# Reading a nanobody interface with a DUF2934 protein

The target is a DUF2934 domain-containing protein from Acetobacteraceae, possibly one domain of it: MRNPTRQPPFSTYWDRVNEALRTAGEPTAQRVEAETPYETGQPAEDAASVIIDQRRHHAAEEDRADQVYWEGH

The starting binder is a nanobody (VHH): QVQLQESGGGLVQAGGSLRLSCAASGTVSNIYLMGWYRQAPGKEREFVATITRGLIPSYADSVKGRFTISRDNAKNTVYLQMNSLKPEDTAVYYCAVWKYGPGPYSGFDAYWGQGTQVTVSS

Backbone model:
Amino acid sequence: MRNPTRQPPFSTYWDRVNEALRTAGEPTAQRVEAETPYETGQPAEDAASVIIDQRRHHAAEEDRADQVYWEGH
Amino acid sequence: QVQLQESGGGLVQAGGSLRLSCAASGTVSNIYLMGWYRQAPGKEREFVATITRGLIPSYADSVKGRFTISRDNAKNTVYLQMNSLKPEDTAVYYCAVWKYGPGPYSGFDAYWGQGTQVTVSS
Repeated sequence: MRNPTRQPPFSTYWDRVNEALRTAGEPTAQRVEAETPYETGQPAEDAASVIIDQRRHHAAEEDRADQVYWEGH
Repeated sequence: QVQLQESGGGLVQAGGSLRLSCAASGTVSNIYLMGWYRQAPGKEREFVATITRGLIPSYADSVKGRFTISRDNAKNTVYLQMNSLKPEDTAVYYCAVWKYGPGPYSGFDAYWGQGTQVTVSS
């Protein structure tokens, strides 16, 4: 059966996402982090990249906020 | 809330080209990913292409080399240039965007357009 766009079972998808996260040194995904990517058919490797991007975006926002606070004293 | 307005669909002969556009409006801060999906009659919706805020594209194997995704961050608009169209590309094409959630481990919010029909005649 050839269907390159066919979604795998969620458990297989979940394993692929978490393997990519683990390779990048990131914690295992929360289930909610993978649900939208899975439901929308995002490839697992792309979903992992998006998950990492969100984590780093919020970490950068946290660091920027801390810097402004200290510099304002 | 994000509203998506697709345009550019239509009827085209095999080998032809079309360019789809999708403009996002409303609360458009924190849109990180924009993309296109398609659904042919009797089939599941399938991934076509996405592009990050940093302009990094990803494509389904079935469209690589024929389709090009691009994005204008200032206009919050994503484009899909479709070249060398085939009858199997016939589908409703949906624009989608993803916003970051409120925290680093949050789920993502996805927003979908109403779709634009692309029909490729043989």

The site is largely helical. On the target, one stretch runs from Val32 to Thr40, a loop carries Gly41 to Pro43, and another stretch runs from Asp46 to His58. The nanobody meets this surface mainly with CDR3, helped by CDR1, CDR2 and some framework residues. Numbering is sequential along each chain and follows no antibody scheme.

Every structure and outcome here is computed, so the verdicts reflect predictions and not measured affinities. Each step makes one replacement in the template, the best design up to that point, and is compared with it.

## CDR3 along the target's helices

Step 1, G107K, leaves the nanobody about as likely to bind, by the model. Gly107 in CDR3 only grazes the target's Val32, Glu33 and Gln54. Lysine rests against Val32 and forms salt bridges with the target's Glu35 and Glu39, while the binder's Phe108 loses contact with Glu33. The charges are complementary, but exposed salt bridges compete with water and may yield little. The template is unchanged.

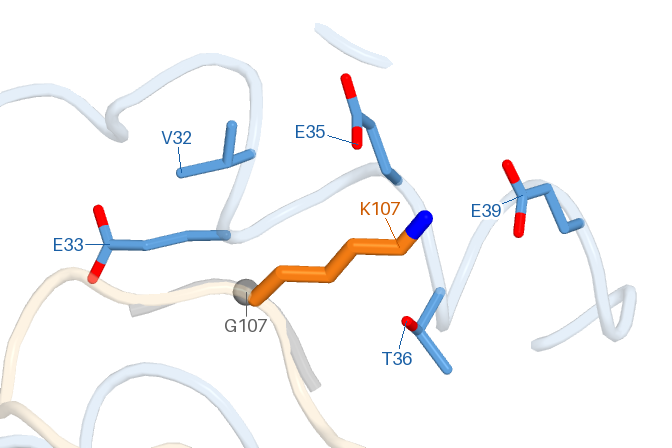
G107K beside the target's Val32, Glu35 and Glu39, with the old side chain in gray, the new one in orange and target residues in blue. Here and below, any dashes link polar atoms that lie close in one sampled model; some don't hold up in repeat predictions, and the text doesn't count them.

Step 2, A110H, also makes no real difference to the predicted chance of binding. Ala110, late in CDR3, hardly reaches the target's Thr36, whereas histidine lies against both Thr36 and Thr40. Added contact alone is evidently not enough, and alanine stays.

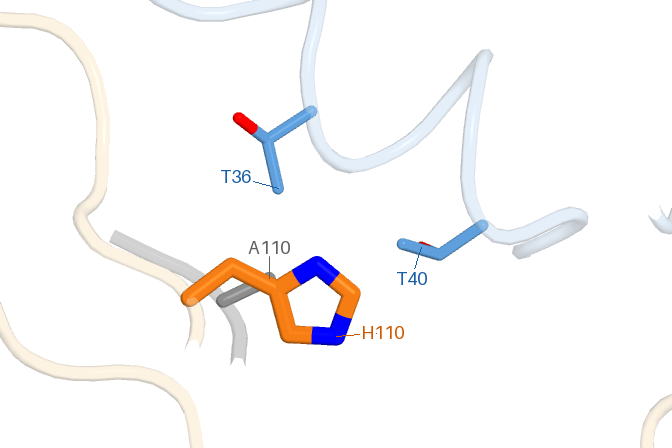
A110H with the target's Thr36 and Thr40.

With Y100F in step 3, the model finds binding more likely. Tyr100 in CDR3 lies against the target's Asp53, Gln54 and His57 and hydrogen-bonds to Asp53. Phenylalanine keeps the packing without the hydroxyl. The binder's Tyr32 now bonds to Asp53 instead, and its Leu33 and Trp98 gain contact with the target's Val50 and Gln42, respectively. The ring seems to be what matters, since a neighbour can satisfy the aspartate. Y100F enters the template.

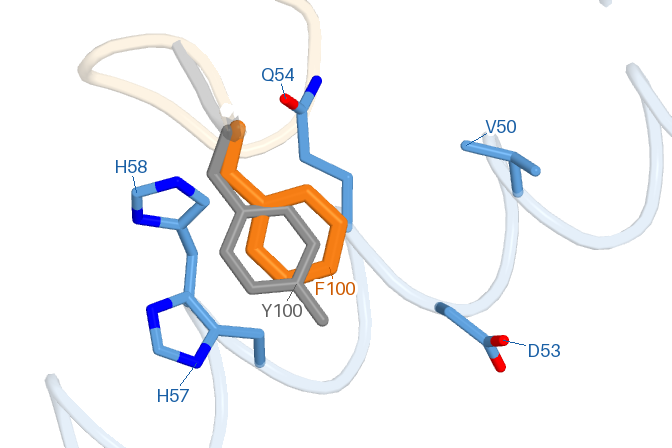
Y100F with the target's Asp53, Gln54 and His57.

Step 4 is F108Y, and the variant is less likely to bind, by the model. Phe108 sits among the target's Glu33, Thr36, Pro37, Val50, Ile51 and Gln54, with a backbone hydrogen bond to Thr36. The tyrosine variant cannot be placed reliably, so its contacts are unknown. Plausibly this partly hydrophobic pocket has neither room nor a partner for a hydroxyl. Phenylalanine is retained.

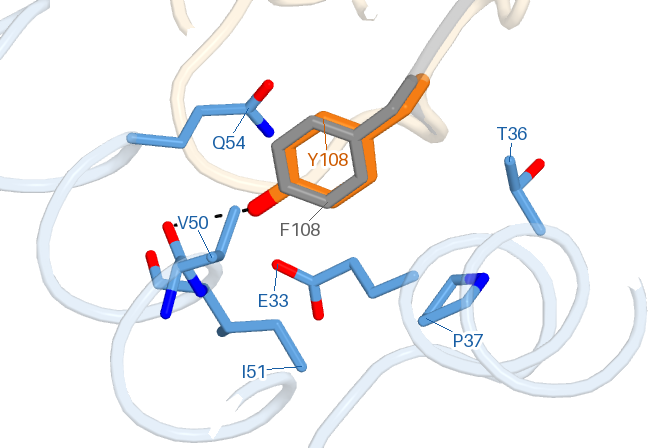
F108Y among the target's Thr36, Pro37, Val50, Ile51 and Gln54.

G107Y, in step 5, lowers the modelled likelihood of binding. Where glycine makes only glancing contact, tyrosine packs against the target's Val32, but it offers no positive charge to the nearby glutamates. The binder's Leu33 also leaves the target's Val50, and its Trp98 leaves Thr36. The ring may unsettle the surrounding fit, and it is not adopted.

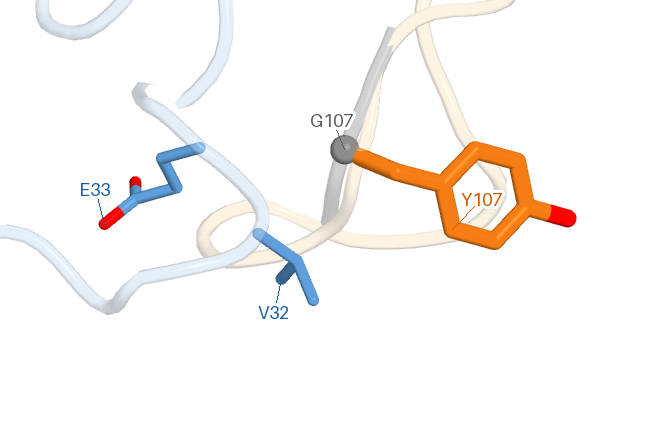
G107Y with the target's Val32 and Glu33.

## The CDR3 turn and its flank

In step 6, G101Y makes the nanobody far less likely to bind, by the model. The backbone of Gly101 hydrogen-bonds to the target's Gln54 and His58, and with tyrosine the prediction settles on no dependable arrangement. Glycine permits close approach and unusual backbone angles, either of which this turn may need. The template keeps it.

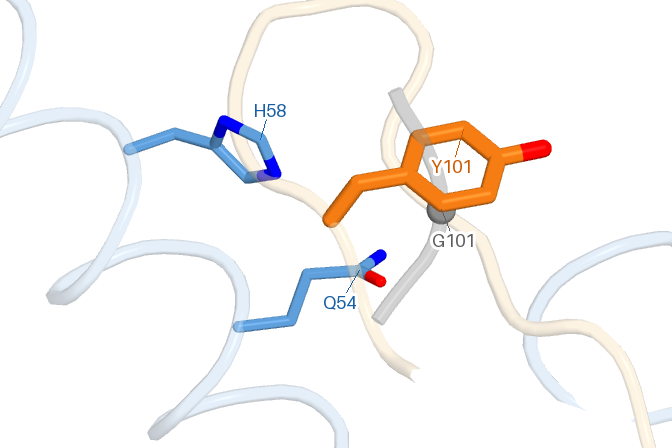
G101Y, laid onto the earlier design's pose, with the target's Gln54 and His58.

Step 7 returns to G107K, now alongside Phe100, and binding becomes more likely in the model. Lysine replaces glycine's faint contacts with packing on the target's Val32 and a salt bridge to Glu35. The binder's Phe47 gains contact with the target's Gln42, while its Leu33 loses Val50 and its Phe108 loses Glu33.

A positive charge suits this acidic patch, yet the contacts do not explain why the outcome differs from step 1. The value of a replacement can depend on its background. G107K joins the template.

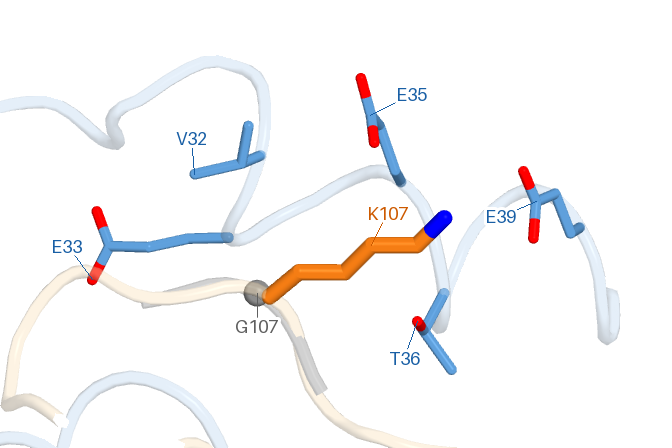
G107K with the target's Val32, Glu33, Glu35 and Glu39.

Step 8, G103S, gives a design that the model considers less likely to bind. Gly103, in the same turn as Gly101, makes backbone hydrogen bonds to the target's Gln54 and His58. Serine keeps only the bond to His58, which suggests that even a small side chain shifts the turn. Glycine remains.

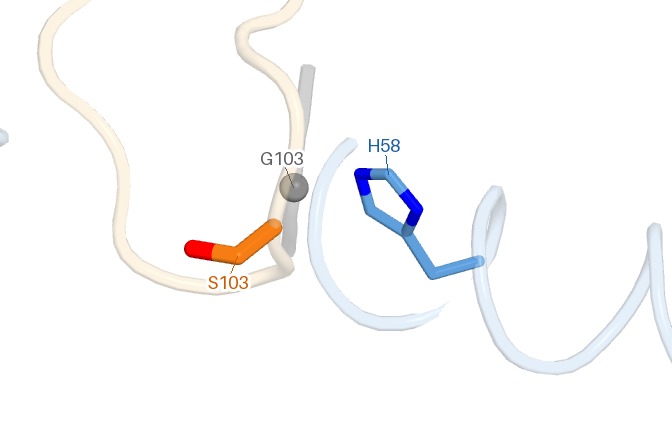
G103S with the target's His58.

The predicted chance of binding falls sharply with G101H in step 9. Glycine's backbone bonds to the target's Gln54 and His58 give way to a complex too uncertain to read. Histidine can donate and accept hydrogen bonds, but that apparently does not make up for its bulk. It is discarded.

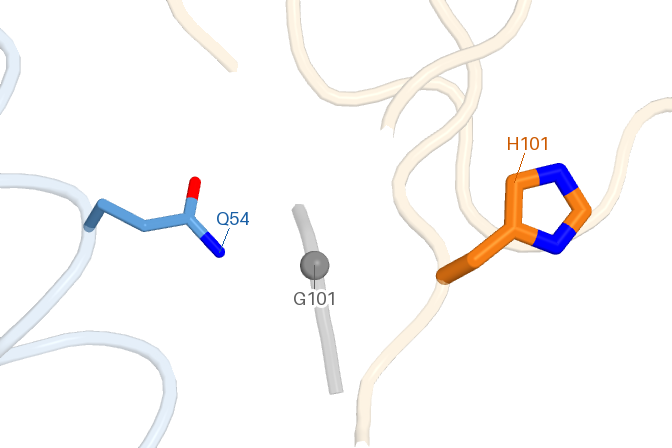
G101H with the target's Gln54.

## CDR2 and the middle of CDR3

Step 10, T50S, is about as likely to bind as the template, by the model. The binder's Thr50, in CDR2, only brushes Gln42 in the target's loop. Serine, one methyl group smaller, hydrogen-bonds to it. That bond may simply replace one to water, and threonine is kept.

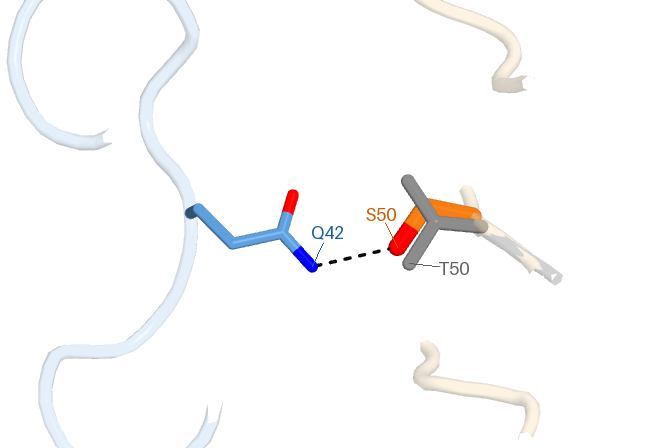
T50S with the target's Gln42.

For G101Q, in step 11, the model makes binding far less likely. Again no trustworthy placement emerges in which to look for glycine's bonds to the target's Gln54 and His58. Flexible glutamine fares like the rings of tyrosine and histidine, suggesting a need for glycine's small size or backbone freedom. The template stands.

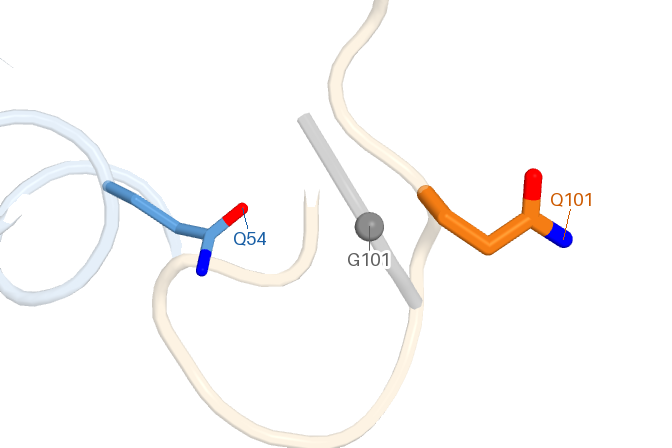
G101Q, laid onto the earlier design's pose, with the target's Gln54.

Step 12 tries Y105L, which is much less likely to bind, by the model. Tyr105 in CDR3 spans the target's Gln30, Glu33 and Arg55. Leucine touches Gln30 and Val32 but loses the other two. The binder's Gly103 also loses its bond to the target's Gln54, and its Phe108 parts from Pro37. A broad aromatic ring probably suits these long polar side chains better and helps hold the loop in place. Tyrosine stays.

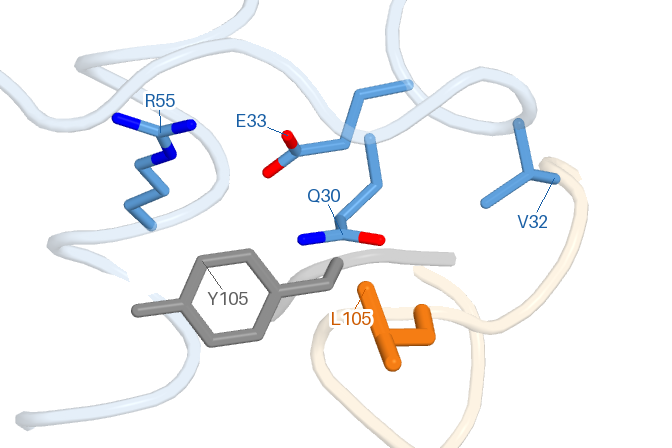
Y105L with the target's Gln30, Val32, Glu33 and Arg55.

S58P, in step 13, raises the modelled likelihood of binding. Ser58 in CDR2 hydrogen-bonds to the target's Asp46, while proline packs against it. The binder's Leu55 now meets the target's Ser49, and its Lys107 lies against Glu35 and adds a salt bridge to Glu39. The binder's Tyr37 gives up a hydrogen bond to the target's Gln42. Proline restricts the backbone and may steady CDR2 in a useful shape. S58P is carried forward.

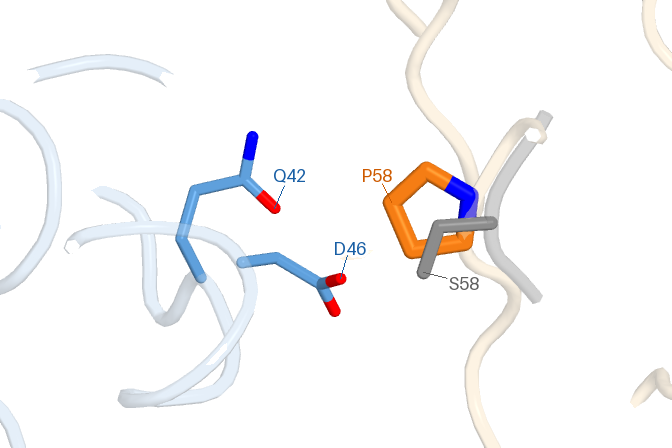
S58P with the target's Gln42 and Asp46.

## From the tip of CDR3 to its base

After P102Y in step 14, the nanobody is far less likely to bind, by the model. Proline and tyrosine alike only skim the target's His58, and the binder's Tyr37 even gains a hydrogen bond to the backbone of the target's Thr40. The contacts do not account for the loss. Proline may instead shape the turn between Gly101 and Gly103, and it is retained.

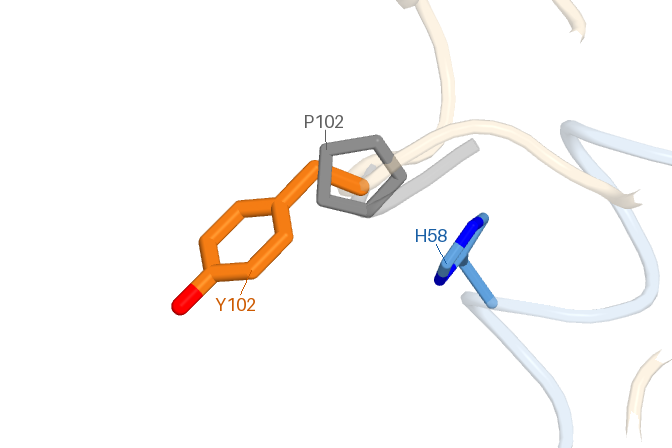
P102Y with the target's His58.

Step 15, G103Y, greatly reduces the predicted chance of binding. Gly103 offers its backbone to the target's Gln54 and His58, and the tyrosine variant has no reliable bound arrangement. With serine costing something and tyrosine much more, this position seems to leave little room for a side chain. The template keeps glycine.

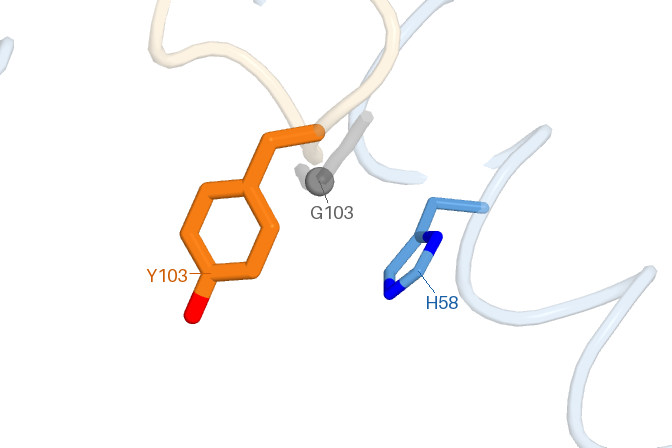
G103Y with the target's His58.

In step 16, K107A makes binding less likely in the model. Alanine still touches the target's Val32 but loses lysine's salt bridges to Glu35 and Glu39. The binder's Phe108 also loses its backbone bond to the target's Thr36. Together with G107Y, this suggests that touching Val32 is insufficient and that lysine's charge and reach contribute. Lysine stays.

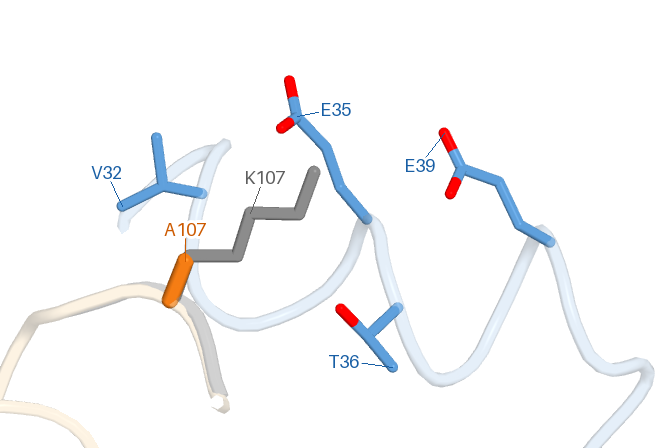
K107A with the target's Val32, Glu35, Thr36 and Glu39.

Step 17, A110I, is more likely to bind, by the model. Isoleucine turns alanine's marginal contact with the target's Thr36 into close packing. Histidine also reached Thr36 without benefit, so a branched, nonpolar side chain may be the better match for threonine's methyl group, although the two were tried on different templates. A110I enters the template.

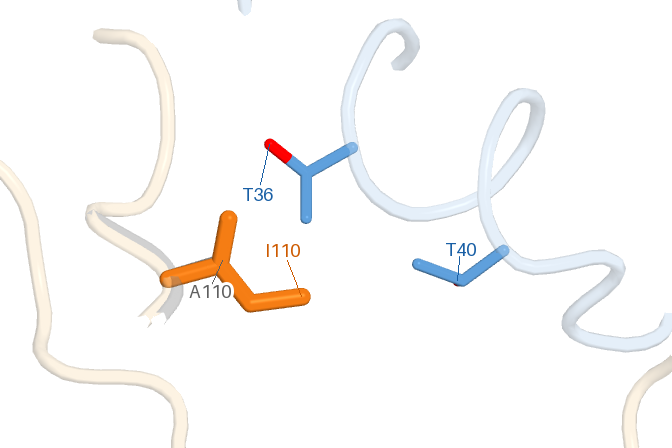
A110I with the target's Thr36 and Thr40.

## The interface as a whole

The best design carries S58P, Y100F, G107K and A110I. By the model it is far more likely to bind than the starting nanobody, and its interface is predicted with confidence.

Its sequence is: QVQLQESGGGLVQAGGSLRLSCAASGTVSNIYLMGWYRQAPGKEREFVATITRGLIPPYADSVKGRFTISRDNAKNTVYLQMNSLKPEDTAVYYCAVWKFGPGPYSKFDIYWGQGTQVTVSS

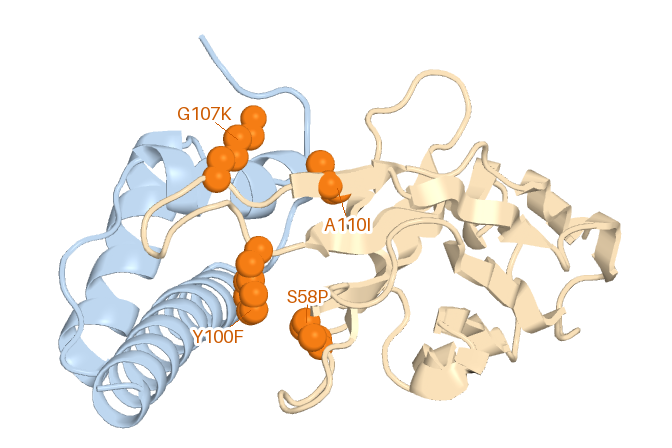
The whole final complex, with the target in pale blue, the binder in pale orange and the side chains that differ from the start as orange spheres.

The predictions favor a CDR3 that lays aromatic side chains against the target's helices. The binder's Phe108 occupies the pocket around the target's Pro37, Val50 and Ile51, and its Tyr105 spans Gln30, Glu33 and Arg55. Its Phe100 covers the target's Asp53, Gln54 and His57, leaving the hydrogen bond with Asp53 to the binder's Tyr32. Between these rings, the model prefers an intact Gly101–Pro102–Gly103 turn, presenting backbone to the target's Gln54 and His58.

Around that core, the predictions favor lysine at binder position 107 near the target's Glu35, at least alongside Phe100. They also favor isoleucine at 110 against the target's Thr36 and proline at 58 against its Asp46. The binder's Tyr37, Phe47, Trp98 and Trp112 cover the target from Thr36 to Pro43, though none was varied.

The model argues against replacing the turn's glycines or proline, adding a hydroxyl to Phe108, trading Tyr105 for leucine, or giving up the positive charge at 107. An extra contact or hydrogen bond is not by itself a reason to expect better binding.